Side-chain preferences of a minibinder against a LytTR-type domain

An exposed strand surface asks two things of a binder: nonpolar groups to cover its aliphatic side chains, and polar partners for the backbone and charged groups that lose water in the process. The site here, on an HTH LytTR-type domain-containing protein from a Flavobacteriales bacterium, combines such strands with loops and part of a helix. All structures and outcomes below are computed predictions, and none has been measured experimentally.

Target sequence: MMVLRAPLVLRTAHGPQLFDARTLLRFDAEDKYARATTTDGRRIVVLHPLSDLEERLCCGERIGDLLFARTHRSCIVALHHVSGMDKLRNLVFDEHPAAPLSKRAWQELADLLGSLRHRRP

Starting minibinder, 89 residues: SEMEEVIDLSVNMTKDQFGLSDKVANIVKRFLRFATKELREKFKGHKINNVRKEIKEFVEREGAKYPEFSPDIVLQIYMNIINILLFLQ

In silico complex, binder last:
């Protein structure tokens, strides 16, 4: 069985763009829109607020091991790319800046995030 | 149109993923256009995430009519349709 693609079409300054959601690391609030960061480090402004992205990525049925979560009022994170958690409870990636995790998100995601505490930074 | 643009992007991804011939890719394109238009009308006023089950059943039922569509292709078509409908919502 082939591995299914997780298509995500988002508006950009250059029109609609198709992403495979498996290549997306995080989205950060930027003014009224968001900036997508890919696993290879590309940063693309998408013409969507985080609330819209949350509906598309966090509220539907799960696709494979993909797991996006609103970790902070300013951030959505692909938890399947997170390698650990630092002492301040920021979410750590391999070779990328850490992402914020609010207290509320920590409480709501505790079971999922508990497994991350057992990983080295 | 914007809908046609998004359908084209989705077809090209599916064509590349499954190694589809141009003939089969055009059949997928016609199916995506058909299904998108039907489902937008049927679920006008609904949030797409609330009717995912109904959409999947439609795509599986209608997709089964196409001998060119393997079960994996039908599932990928379903995922494309959800993404297109969310984008157009």

The binder faces the site mainly with helices 1 and 4. Every mutation is in the binder, and each design is compared with the parent, the best design so far, which is initially the starting sequence.

With F87->L in helix 4, the modelled interface is essentially unchanged. The phenylalanine lies against target V9, L10, R11 and P16. Leucine keeps V9 and R11, gives up L10 and P16, reaches R56 and hydrogen-bonds to R11 through its backbone. These exchanges appear to balance, and the parent stands.

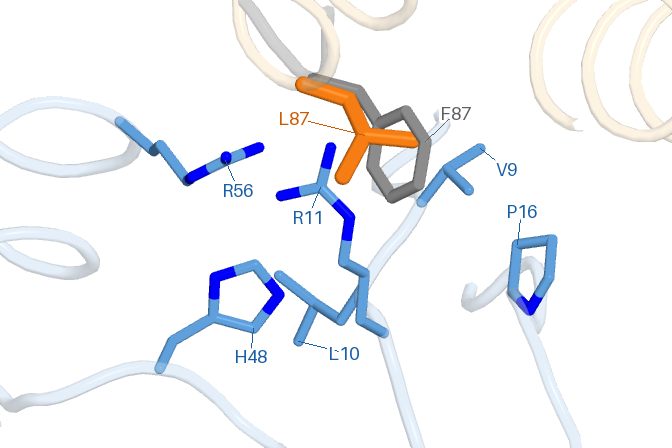
F87->L near target V9, L10, R11 and P16, with the old side chain gray, the new one orange and target residues blue. Each close-up shows one of several predicted models, with close polar atoms joined by dashes; some don't hold up in repeat predictions, and the text doesn't count them.

F87->W is predicted to bind much more weakly. Tryptophan still meets target V9, R11 and P16 but loses L10. Leucine lost that contact without penalty, so the contacts alone do not explain the drop; the larger indole may fit poorly.

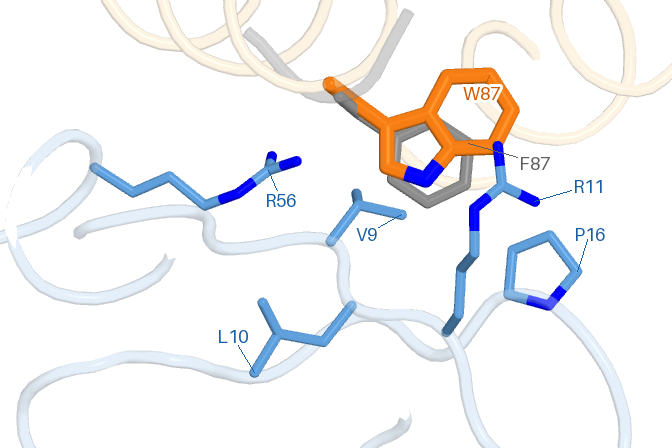
F87->W beside target V9, L10, R11 and P16.

The modelled interface deteriorates sharply with L9->V in helix 1. Leucine spans target P16 and L18, whereas valine reaches only L18. The shorter side chain probably leaves part of this nonpolar patch uncovered, and β-branching is also less favorable in a helix.

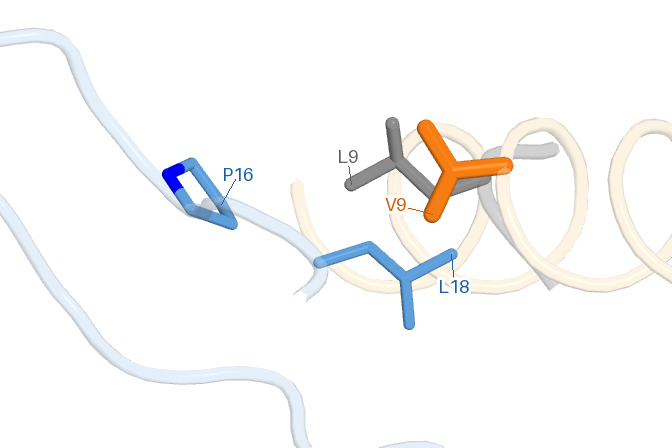
L9->V with target P16 and L18.

E2->I, at the start of helix 1, gives weaker predicted binding. The glutamate's salt bridge to target R11 is replaced by a nonpolar contact with P16. Binder E5, V6, L9 and F87 already surround that proline, so further cover presumably cannot repay the lost charge pair.

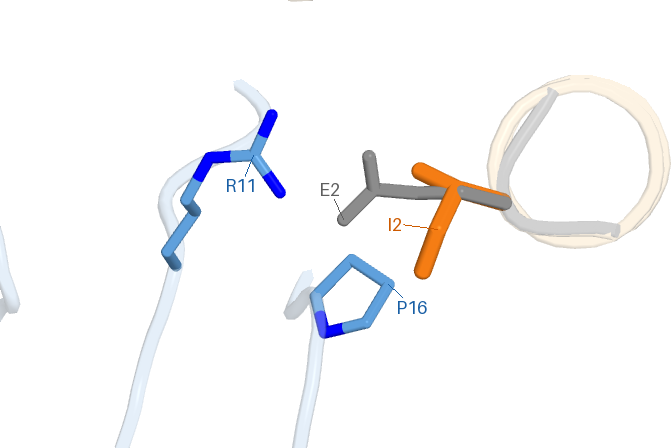
E2->I with target R11 and P16.

Combining L9->K in helix 1 with D72->T and Y78->L in helix 4 makes the modelled interface deteriorate. Lysine retains target L18 but not P16, and position 72 remains marginal. L78 loses the tyrosine's hydrogen bond to target E61 and finds no stable partner, while binder Q89 loses its bond to target E55. The cost cannot be assigned to any one mutation.

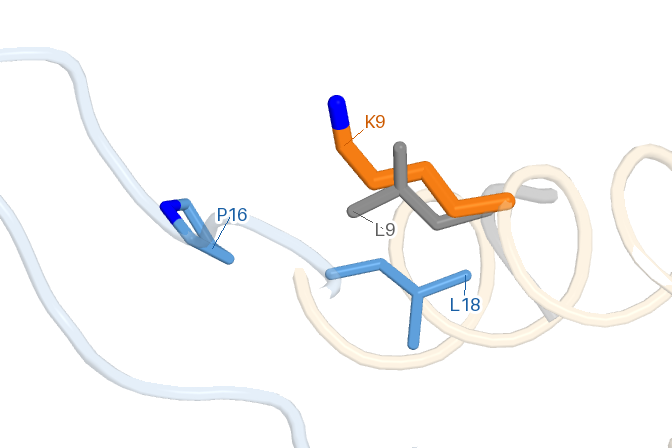
L9->K with target P16 and L18.

F87->Y leaves predicted binding about level. Tyrosine preserves the ring's contacts and adds side-chain and backbone hydrogen bonding to target R11, while binder Q89 loses its bond to target E55. The hydroxyl is accommodated without net benefit, and the starting sequence remains the parent.

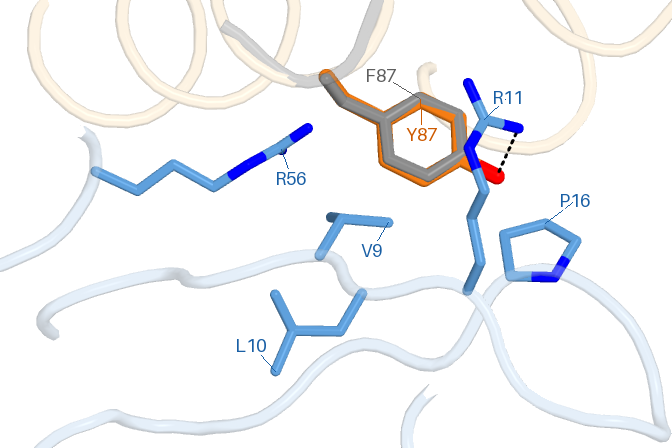
F87->Y beside target V9, L10, R11 and P16.

L86->F, near the end of helix 4, is predicted to bind more tightly and becomes the parent. Leucine touches only target R56, whereas the ring extends across E55 as well, plausibly covering the aliphatic stems of both charged residues. Other contacts also shift: binder K56 pairs with target E61, and binder N83 moves its hydrogen bond from the backbone of target V9 to that of P7. The gain may therefore not be wholly local.

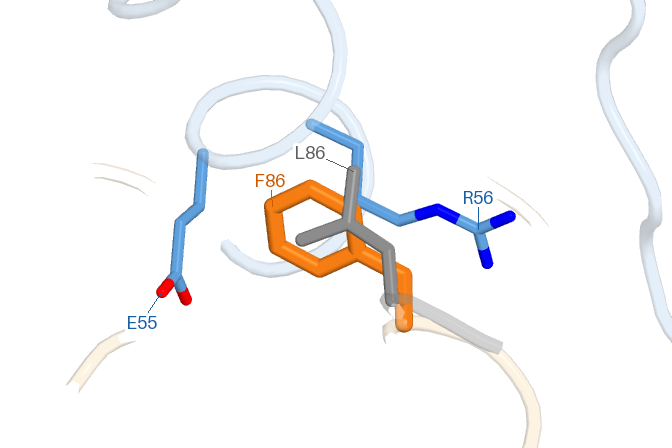
L86->F with target E55 and R56.

With M13->F in helix 1, the modelled interface improves, and this mutation is also carried forward. Phenylalanine keeps the methionine's contacts with target R5, P7 and L18 and extends to D20. A broad, rigid ring probably covers this stretch more completely than a flexible thioether. Elsewhere, binder R52 replaces K56 as the salt-bridge partner of target E61.

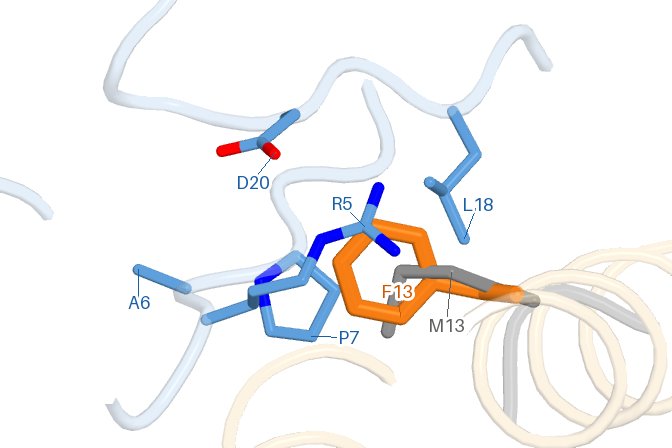
M13->F among target R5, P7, L18 and D20.

D72->L in helix 4 makes no appreciable difference to predicted binding and is not kept. Aspartate only grazes target M2, and leucine only grazes L4. The position seems too peripheral for added hydrophobicity to matter.

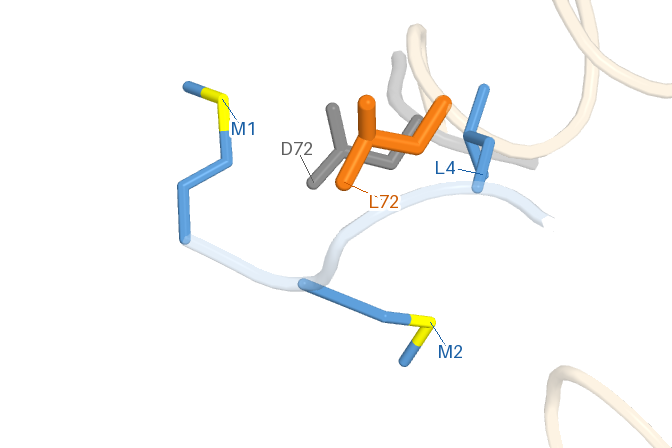
D72->L near target M1, M2 and L4.

The design carrying M79->K, in the middle of helix 4, is predicted to bind more weakly. Methionine sits among target L4, P7 and I63, while lysine loses P7 and only brushes the other two. A charged amine is likely a poor match for this nonpolar cluster. Helix 1 is affected too, as binder F13 loses target D20 and binder Q17 loses its hydrogen bond to the backbone of target V3.

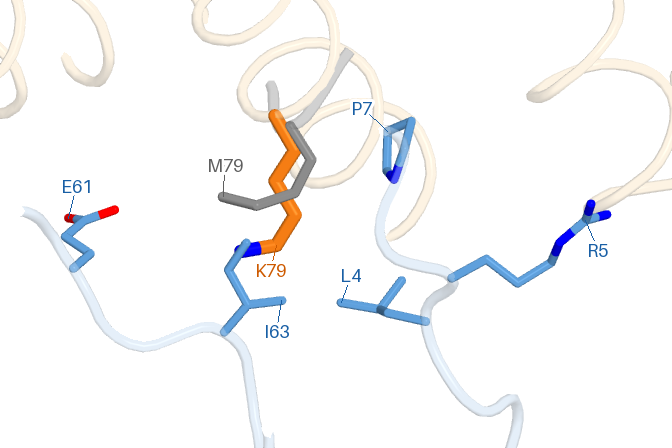
M79->K among target L4, P7 and I63.

Repeating F87->L, now alongside F13 and F86, again leaves the modelled interface comparable to the parent's. Leucine holds target V9, L10 and R11 and the backbone hydrogen bond to R11, releasing only P16. Aromaticity seems dispensable here, although F87 stays in the parent.

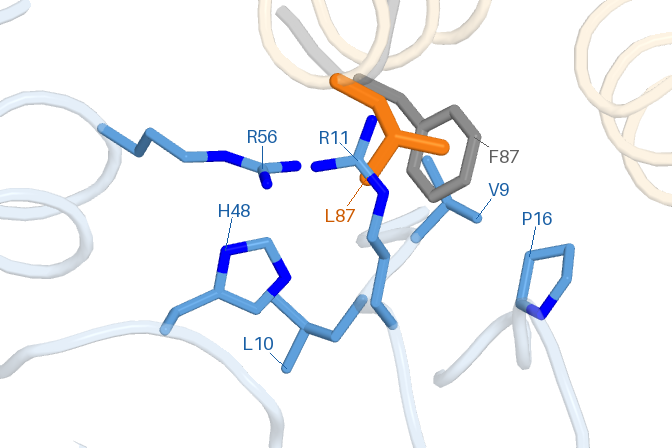
F87->L beside target V9, L10, R11 and P16.

Predicted binding holds steady with Y78->R in helix 4, which is not adopted. The tyrosine's hydrogen bond to target E61 becomes a salt bridge, but binder R52 loses its own bridge to that glutamate. One arginine appears simply to take over from the other.

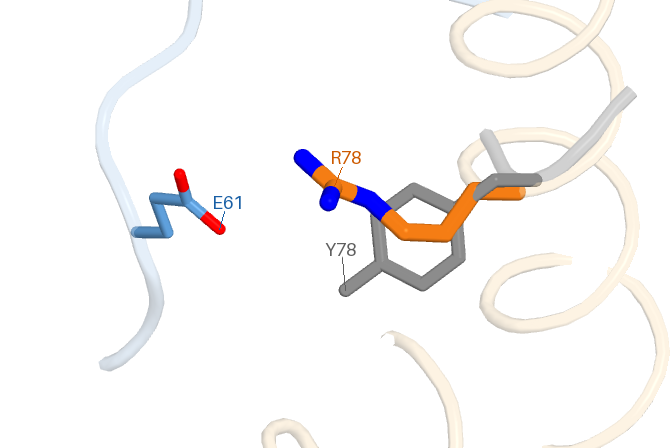
Y78->R with target E61.

N80->Q, also in helix 4, is neutral in the model. The longer amide rests on target P7, which asparagine scarcely reaches, while binder Q76 loses its hydrogen bond to the backbone of target R5. The two effects may cancel, and N80 is retained.

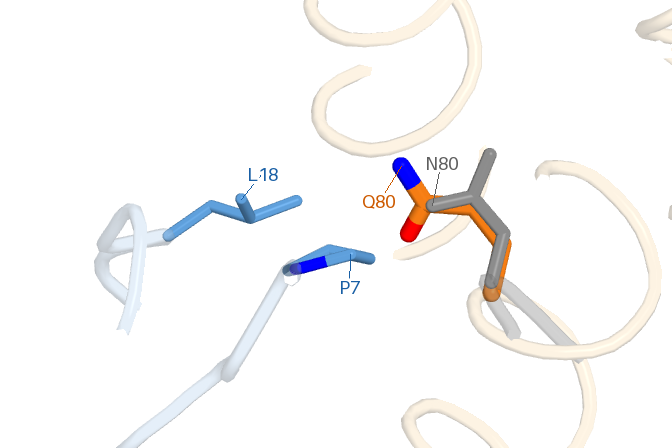
N80->Q near target P7 and L18.

The combination of Q17->N in helix 1 with N83->Q and F86->Q in helix 4 is predicted to bind more tightly and becomes the parent. N17 preserves the hydrogen bond to the backbone of target V3 and the contact with R5. Q83 bonds to the backbone of both target P7 and V9, where the parent's asparagine bonds to V9 but not P7, and it keeps a hydrogen bond to R56. Q86 stays against target R56 but releases E55. Fuller pairing with the strand backbone is a plausible source of the gain, although no mutation is isolated.

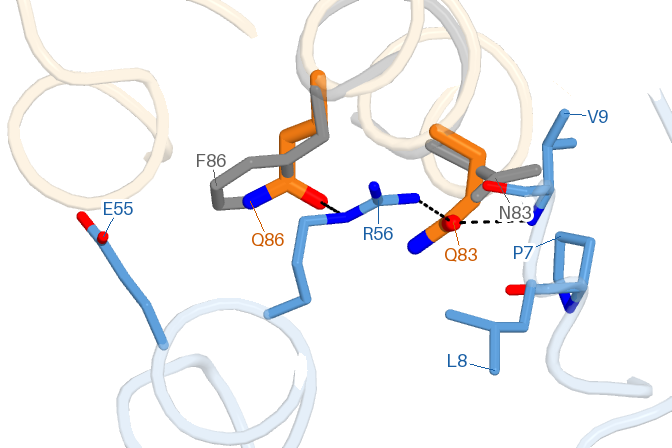
N83->Q and F86->Q with target P7, L8, V9, E55 and R56.

When E5->R and F13->D in helix 1 accompany F87->V in helix 4, the modelled interface deteriorates. Binder R5 keeps target P16 and gains a hydrogen bond to the backbone of H14. D13 forms a salt bridge with target R5 but loses P7 and D20, and V87 loses target L10 and P16. The new polar contacts probably fail to offset the lost nonpolar cover, though the individual effects cannot be separated.

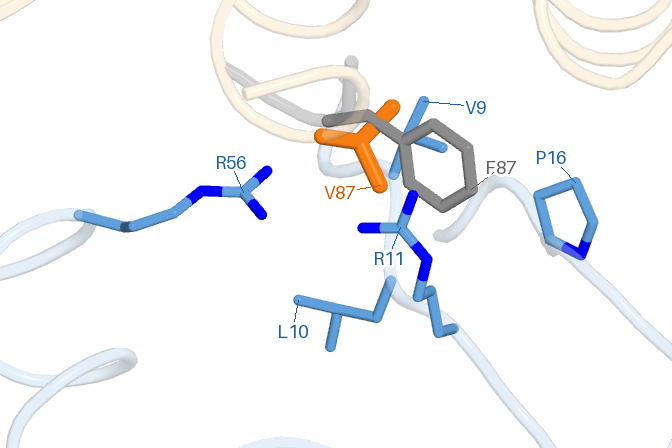
F87->V beside target V9, L10, R11 and P16.

Q86->L, restoring the original residue, has little effect on predicted binding, so Q86 remains. Side-chain contact with target R56 gives way to a hydrogen bond from the binder backbone, and binder Q83 loses its bonds to target P7 and R56. The earlier gain thus does not seem to require glutamine at 86, and the tolerated loss cautions against crediting the P7 bond alone.

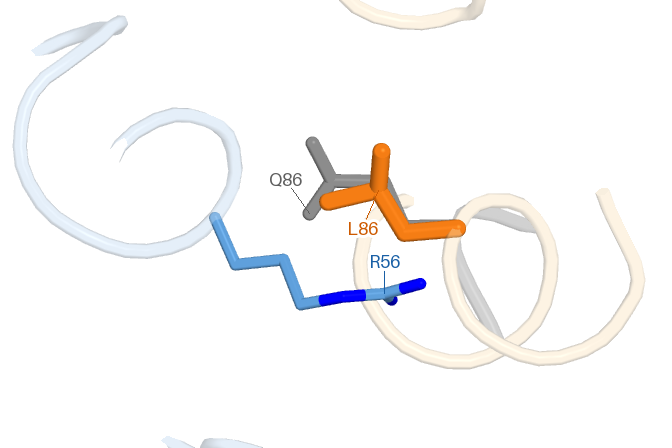
Q86->L with target R56.

F87->P weakens predicted binding. Proline has a backbone hydrogen bond to target R11 but none of the ring's packing against V9, L10, R11 and P16, and binder Q83 loses its bond to the backbone of target P7. Lost coverage and distortion of the helix end are both likely contributors.

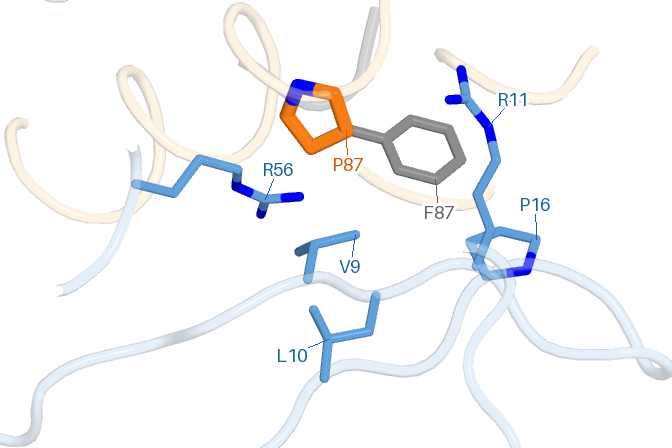
F87->P beside target V9, L10, R11 and P16.

The best design overall carries M13->F, Q17->N, N83->Q and L86->Q, the last by way of phenylalanine. Its interface is modelled with confidence, and it is predicted to bind much more tightly than the starting design.

Final sequence: SEMEEVIDLSVNFTKDNFGLSDKVANIVKRFLRFATKELREKFKGHKINNVRKEIKEFVEREGAKYPEFSPDIVLQIYMNIIQILQFLQ

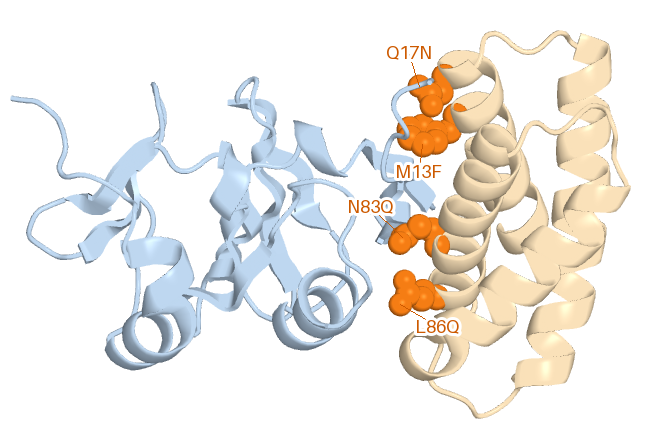
The final complex, with the target pale blue, the binder pale orange and side chains that differ from the start as orange spheres.

The predictions favor nonpolar cover of the target's strands and N-terminal loop. This comes from binder L9 across target P16 and L18, F13 over P7 and L18, and M79 among L4, P7 and I63. Position 87, over target V9 and R11, accepts phenylalanine, tyrosine or leucine. Around this core, the model favors an acid at binder position 2 for target R11 and a hydrogen-bond donor or cation at 78 for target E61. Amides at 17 and 83 bond to the target backbone, with their contribution tested only in combination. Positions 72 and 80 tolerate the single mutations tried, and the preference at 86 depends on context.

The predictions disfavor shortening L9, removing the acid at 2, placing lysine at 79, and using tryptophan or proline at 87. Charges at 9 or 13 also warrant caution, although they appear only in combined designs.